Mutating a minibinder against the phosphorelay protein LuxU

The starting design is an 81-residue helical minibinder that lays its third helix across the target, the phosphorelay protein LuxU from Vibrio sp. B1ASS3. All structures and binding effects described here are computed estimates, and only experiment could confirm them.

Target sequence: MRVTEVNYLLEHVCFGDAIEANELVLTFYNEILKLGNNTCFKSDFFVLQDEMQRSLHKLTGSSGLMGLNSLSCYIKTITYTDDYVINYYLYKKSTKAILSYLQDILLILRK

Starting binder: MTSEELYNKAIDLANKIIESLKAEGKDEEELEFVKENTLSAKQFHGEGDDDEADKLNLRIFLTKLKRFPEFRKEVEEILNA

A model of the two together, with the target as the first chain:
């Protein structure tokens, strides 16, 4: 259950503003969706473009600032700072897992 | 608004809040909050204009500055510009 992280976002980031909390998470969701859809390769491995890597780095920061620490750590583990090759299948599976996590948060916020 | 413009406005507001807190005296916890979040925003500020991930980062930073009720209207003006 993501209740503790949602409570931090709502109470300590958004100061009780559930509409703003929902907007922040939705914006983050859409950025992850774009990154998941922008892979151009069908091979098992591909080179993560610099632009995508920078975006993932910034989203690691954004999730941390929202108090979504487990998500922040997870995004960091799928971003290889010293590697230029990433498993395409694992990348797509990981972005789907992130989207599922965010959907759970959005459902909690709507309650 | 570009991510550069948003960044500059967010940093300017944060500095204004820091000066206001200094003028009020010894609220070290509130001053540290602003300074730490400002450093974080600077660290993650994006390369390249109109980066949506950078703008998200800056919007979260600005939203956290609503902690200071005297500046909430200014925060909202920046966020809605």

At the center, the binder's L56 and I60 cover a largely nonpolar target patch formed by L24, T27, F28, S62, L65 and M66. Salt bridges flank it, joining binder D51 to target K58 and binder R59 to target E20. From the second helix, the binder's F44 rests on the target's H57 and G61. Each step mutates the incumbent, the best design so far, and is judged against it. Mutated positions always belong to the binder.

The first step changes D to E at position 54 and R to E at position 67, residues that lie against the target's K58 and F15, respectively. The pair is predicted to diminish binding. The variant cannot be placed reliably, so neither the longer acid nor the charge reversal can be singled out.

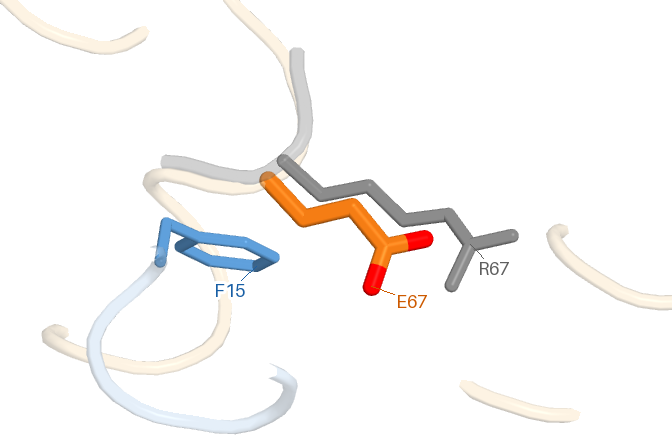
R to E at position 67 beside target F15, with the old side chain gray, the new one orange and target residues blue. In every panel, a dashed line is a polar contact in that particular model; some don't hold up in repeat predictions, and the text doesn't count them.

Step two combines D to Q at position 51, which forms the salt bridge to target K58, with I to F at position 60, which contacts the target's L24, S62, L65 and M66. A weaker binder is expected. Its placement is uncertain, but the lost charge and a ring crowding the central patch are both plausible causes.

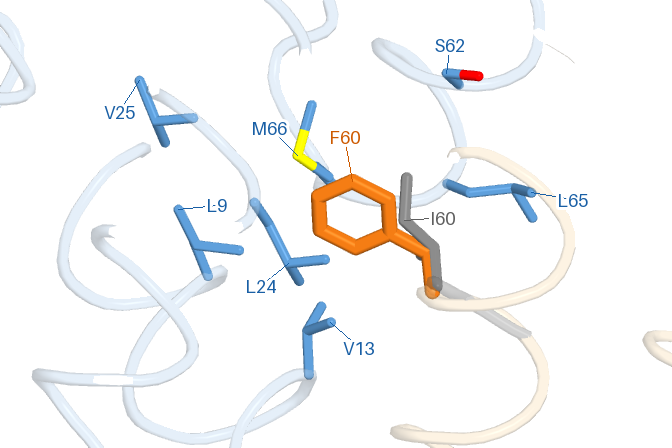
I to F at position 60, overlaid on the earlier pose, with target V13, L24, S62, L65 and M66.

Next comes K to V at position 64. The lysine lies along target V13 and hydrogen bonds to the backbone of target L65. This mutation is predicted to diminish binding. No dependable arrangement emerges, though valine clearly lacks both the reach and the donor group for that bond.

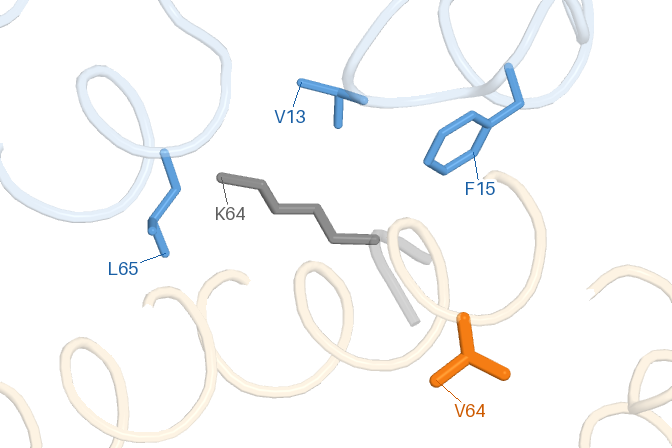
K to V at position 64, overlaid on the earlier pose, with target V13, F15 and L65.

Step four makes L to Y at position 56, where leucine nestles against the target's T27, F28 and S62. The variant is expected to bind more weakly. Its contacts are unresolved; a long, rigid ring may simply not fit the space that leucine fills.

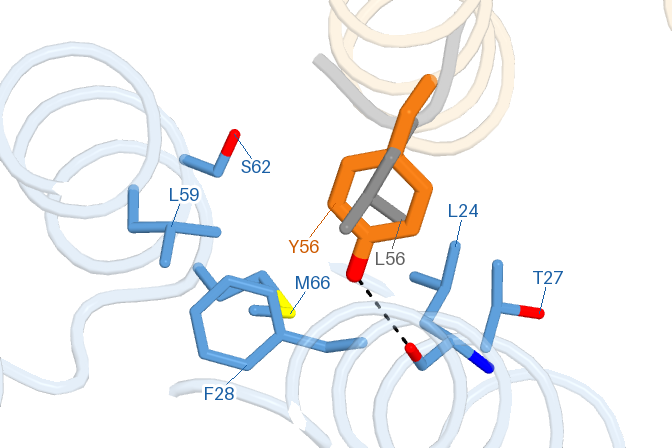
L to Y at position 56 among target L24, T27, F28 and S62.

In step five, T to F at position 63 replaces a residue that touches target C14 and hydrogen bonds to target E20. Binding is predicted to diminish. With no trustworthy model of the complex, one can only suspect that the ring is too bulky here.

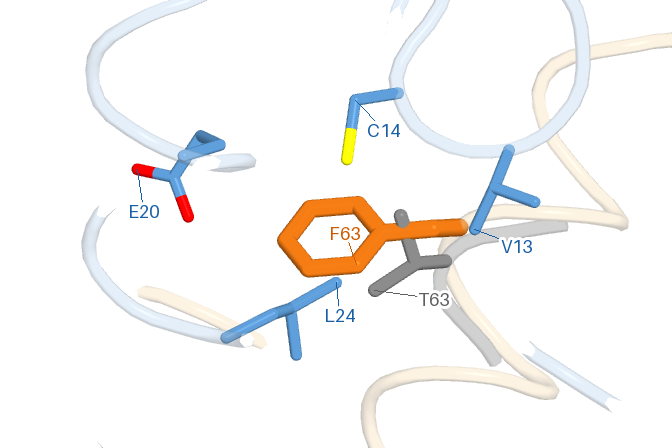
T to F at position 63 near target V13, C14, E20 and L24.

Step six pairs D to E at position 12, which has no stable target contact, with T to L at position 63, the threonine beside target C14 and E20. Together they are predicted to boost binding greatly. E12 stays clear of the target, while L63 lies against the target's E20 and L24. Elsewhere, binder D49 gains a salt bridge to target K58, and binder K64 a hydrogen bond to target Y8. Leucine may extend the nonpolar center without the bulk of phenylalanine, although its share cannot be separated from that of E12. Both mutations enter the incumbent.

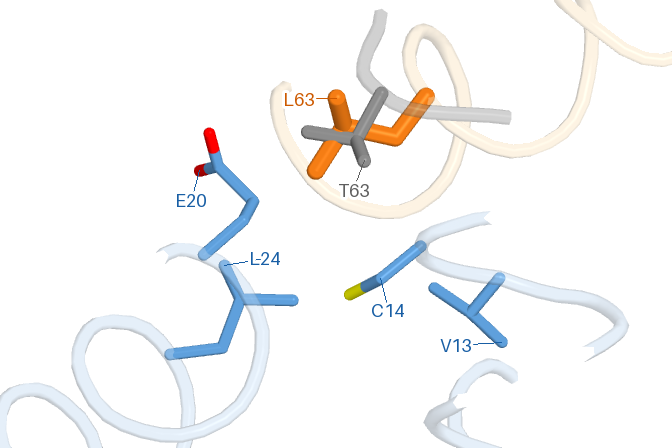
T to L at position 63 near target V13, C14, E20 and L24.

Step seven introduces F to Y at position 44 and K to P at position 64. The phenylalanine covers the target's H57, T60 and G61, and the lysine engages its Y8, V13 and L65. The result is expected to be a much weaker binder. The binding mode becomes unclear. Proline removes the lysine's hydrogen bonds and tends to disrupt helices, but the added hydroxyl at position 44 could also contribute.

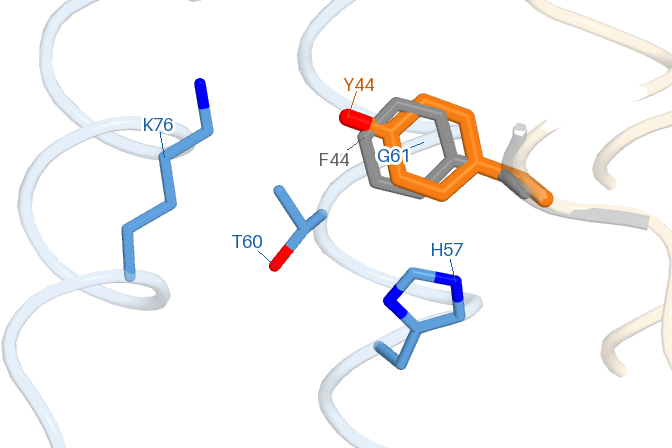
F to Y at position 44 with target H57, T60, G61 and K76.

Step eight is N to S at position 57. In the incumbent, this asparagine only grazes the target's K58, G61, S62 and L65. The mutation is predicted to boost binding. Serine settles against target S62, suggesting that a small polar group suits this close approach between the chains. S57 is carried forward.

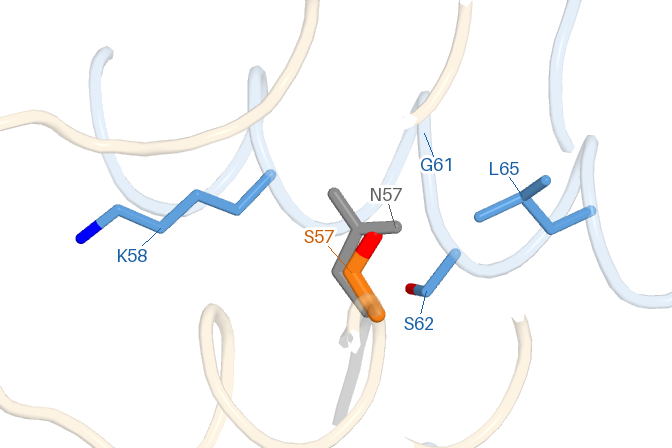
N to S at position 57 facing target K58, G61, S62 and L65.

Step nine alters a loop, with D to Y at position 49 and D to Q at position 51. Both aspartates form salt bridges with target K58, and D49 also pairs with target R54. Predicted binding diminishes sharply. Y49 meets target E51 instead, and Q51 has no lasting contact. Binder D50 picks up the target's K34 and S55 but also approaches its like-charged E31. The loop probably depends on acids to hold the target's basic patch.

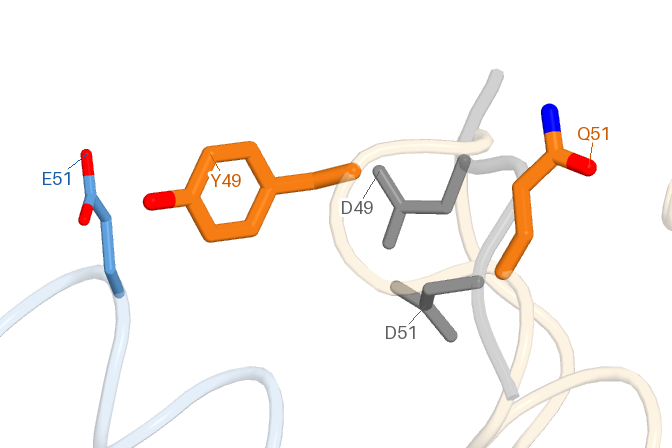
D to Y at position 49 and D to Q at position 51 with target E51, the old binder overlaid on the new pose.

Step ten makes E to G at position 47, a loop residue with no persistent target contact. Predicted binding is essentially unchanged. Glycine likewise makes no contact, and although binder A53 gains one with target L59, the incumbent stays. Unlike its acidic neighbors, this glutamate appears dispensable.

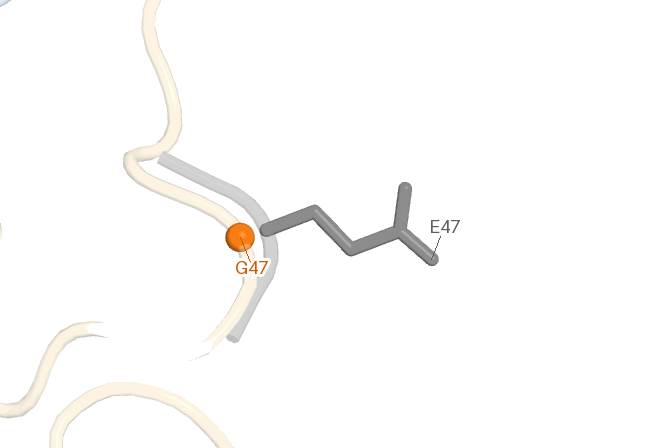
E to G at position 47, with no target residue close enough to be drawn.

Step eleven joins N to D at position 37, which brushes target L65, with A to F at position 53, which sits against target K58. A far weaker binder is expected. D37 rests on target L65, and F53 reaches the target's E31, I32, L35, K58 and L59. Despite new hydrogen bonds elsewhere, binder D49 and D54 no longer lie against target K58, binder L56 leaves target L24, and binder E52 nears the like charge of target E31. The ring may wedge the helix out of position, or the new acid may be uncomfortable beside a leucine. More contacts at one residue need not improve the whole interface.

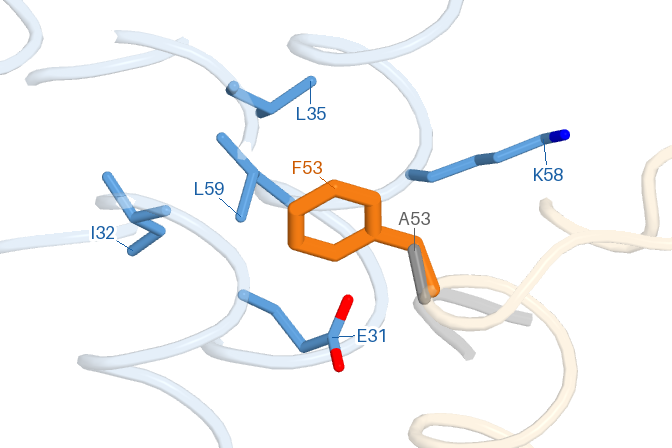
A to F at position 53 among target E31, I32, L35, K58 and L59.

In step twelve, F to L at position 44 accompanies L to M at position 63. The old residues touch the target's H57, T60 and G61 and its E20 and L24, respectively. This combination is predicted to diminish binding substantially. M63 keeps its predecessor's partners and adds target V13, whereas L44 retains only target G61. Binder K66 gains a salt bridge to target E20, but binder Q43 loses its backbone hydrogen bond to target H57, and binder D49 and D54 loosen around target K58. Losing the broad aromatic face seems the likelier cause, though methionine cannot be excluded.

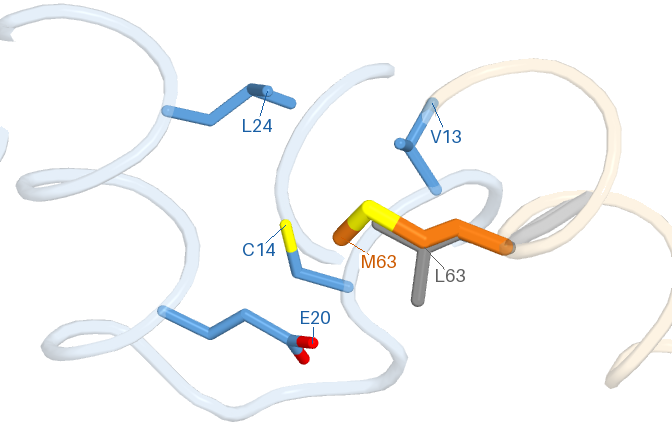
L to M at position 63 near target V13, C14, E20 and L24.

Step thirteen brings G to M at position 46, a loop residue skimming target K58, and L to I at position 56, which contacts the target's L24, T27, F28 and S62. Binding is expected to be much weaker. The complex is too uncertain to inspect. The loop may need glycine's flexibility, or isoleucine's branch near the backbone may fit the central patch poorly.

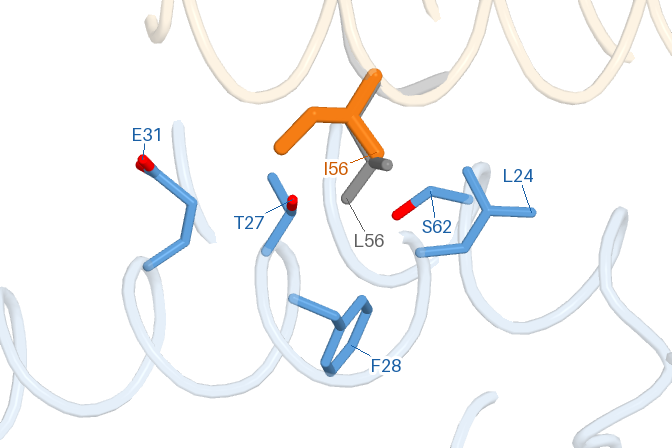
L to I at position 56, overlaid on the earlier pose, with target L24, T27, F28, E31 and S62.

Step fourteen changes Q to I at position 43 and F to W at position 61. The glutamine has a backbone hydrogen bond with target H57, and the phenylalanine lightly touches target L65. The prediction is for greatly diminished binding. I43 merely grazes that histidine, and W61 has no regular partner. Binder F44 loses target T60, binder S57 loses target S62, and the salt bridge from binder D49 to target R54 disappears. Such scattered losses suggest a shift in how the binder sits.

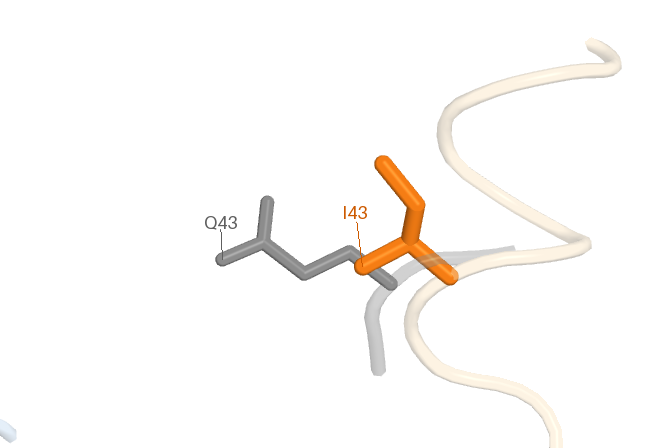
Q to I at position 43, with no target residue close enough to be drawn.

Step fifteen makes E to W at position 52 and R to L at position 67, residues in only slight contact with the target's E31 and F15, respectively. The variant is expected to be a considerably weaker binder. It finds no well-defined placement, and the sparse original contacts do not explain so large an effect.

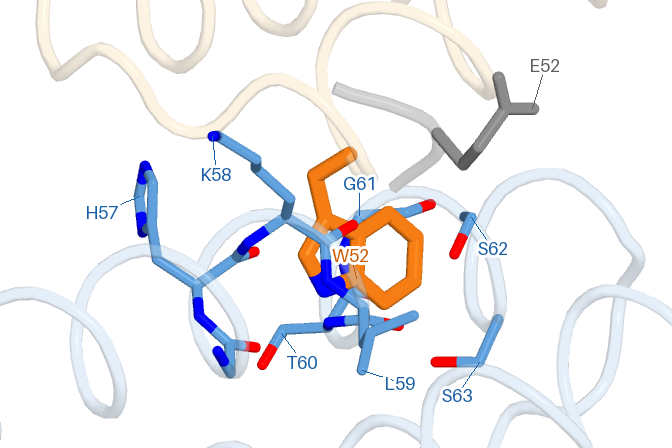
E to W at position 52, overlaid on the earlier pose, with the target stretch from L56 to S63.

Step sixteen is D to L at position 54, where aspartate lies against target K58. This single mutation is predicted to diminish binding markedly. The new contacts cannot be established, but a nonpolar side chain presumably makes a poor neighbor for the lysine's charged tip.

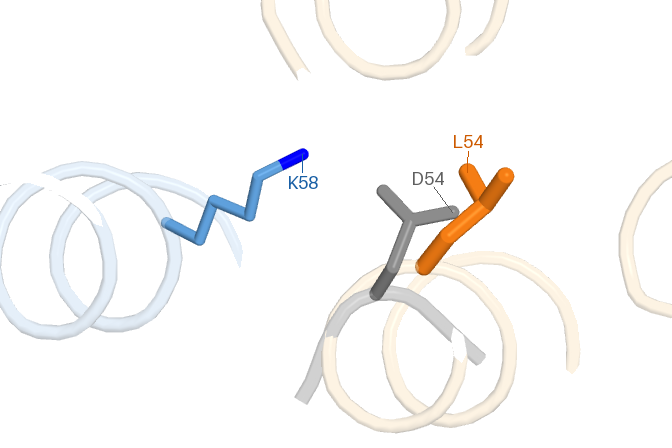
D to L at position 54 beside target K58.

Step seventeen couples A to V at position 41, which has no stable target contact, with E to Q at position 52, at the fringe of target E31. A stronger binder is expected. V41 just reaches target L65, and Q52 brushes the target's E31 and K34, while binder K64 lies less closely against target L65. Relief of repulsion between glutamates and a little extra nonpolar contact could each help. Both mutations are retained.

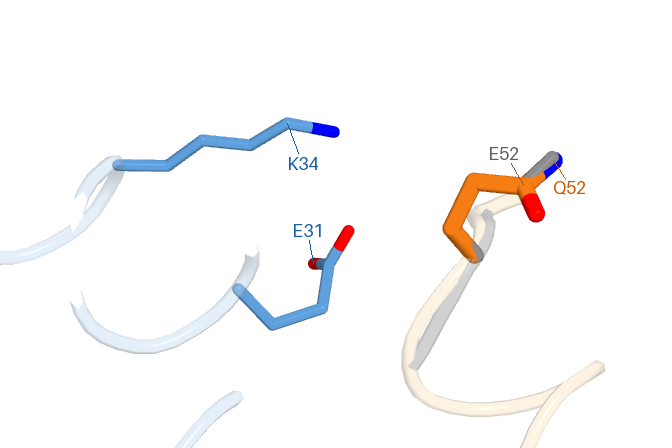
E to Q at position 52 near target E31 and K34.

Step eighteen combines D to S at position 54, beside target K58, with L to I at position 63, against the target's E20 and L24. Predicted binding stays about level. S54 hydrogen bonds to the lysine, and I63 keeps leucine's partners. However, binder R59 loses the target's E20 and L24, and binder D49 loosens against target K58. A neutral polar residue at 54 and another branched one at 63 seem tolerable, though their effects may offset each other. The incumbent stands.

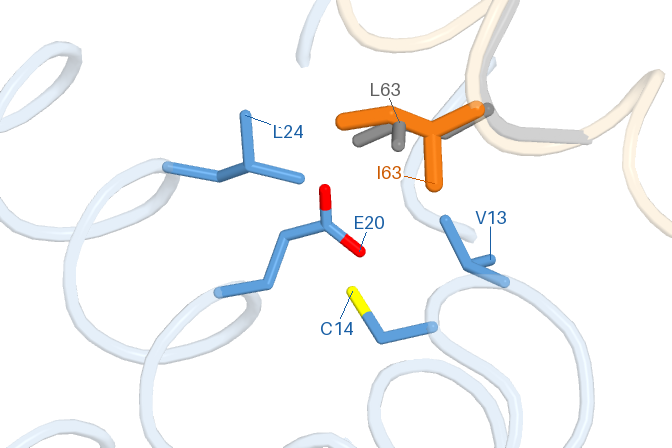
L to I at position 63 near target V13, C14, E20 and L24.

The best design overall comes from step seventeen and is expected to be a much stronger binder than the start, with a confidently modelled interface. It carries D to E at position 12, A to V at position 41, E to Q at position 52, N to S at position 57 and T to L at position 63.

Final binder: MTSEELYNKAIELANKIIESLKAEGKDEEELEFVKENTLSVKQFHGEGDDDQADKLSLRIFLLKLKRFPEFRKEVEEILNA

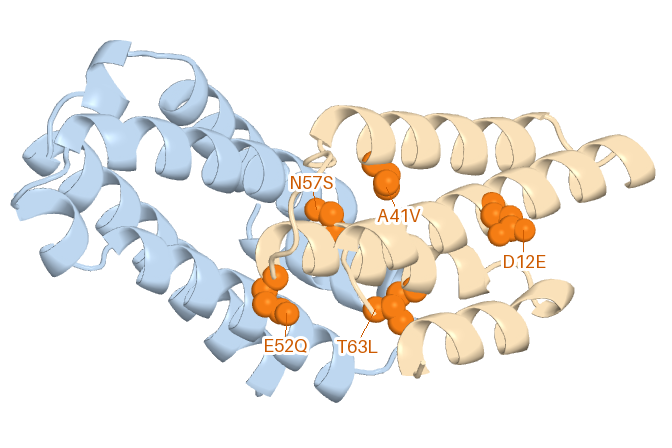
The whole final complex, with the target pale blue, the binder pale orange and side chains that differ from the start as orange spheres.

The predictions favor medium-sized aliphatic side chains over the target's nonpolar patch around L24, F28 and M66, supplied by the binder's L56, I60 and L63. They favor a small polar residue at binder position 57, where serine ends up hydrogen bonded to the target backbone at K58 and S62. Around target K58, the preferred binder has acids at 49 and 51, a small residue at 53 and a short polar one at 54. Binder F44 provides a flat face for the target's H57, T60 and G61, binder R59 pairs with target E20, and binder K64 reaches the target's Y8 and the backbone of its L65.

The same predictions argue against aromatic rings at binder positions 56 and 63, a nonpolar residue at 54 and the loss of lysine at 64. Less certainly, because these mutations come in pairs, they discourage rings at 53 and 60, removal of the acids at 49 and 51, and a negative charge facing target E31.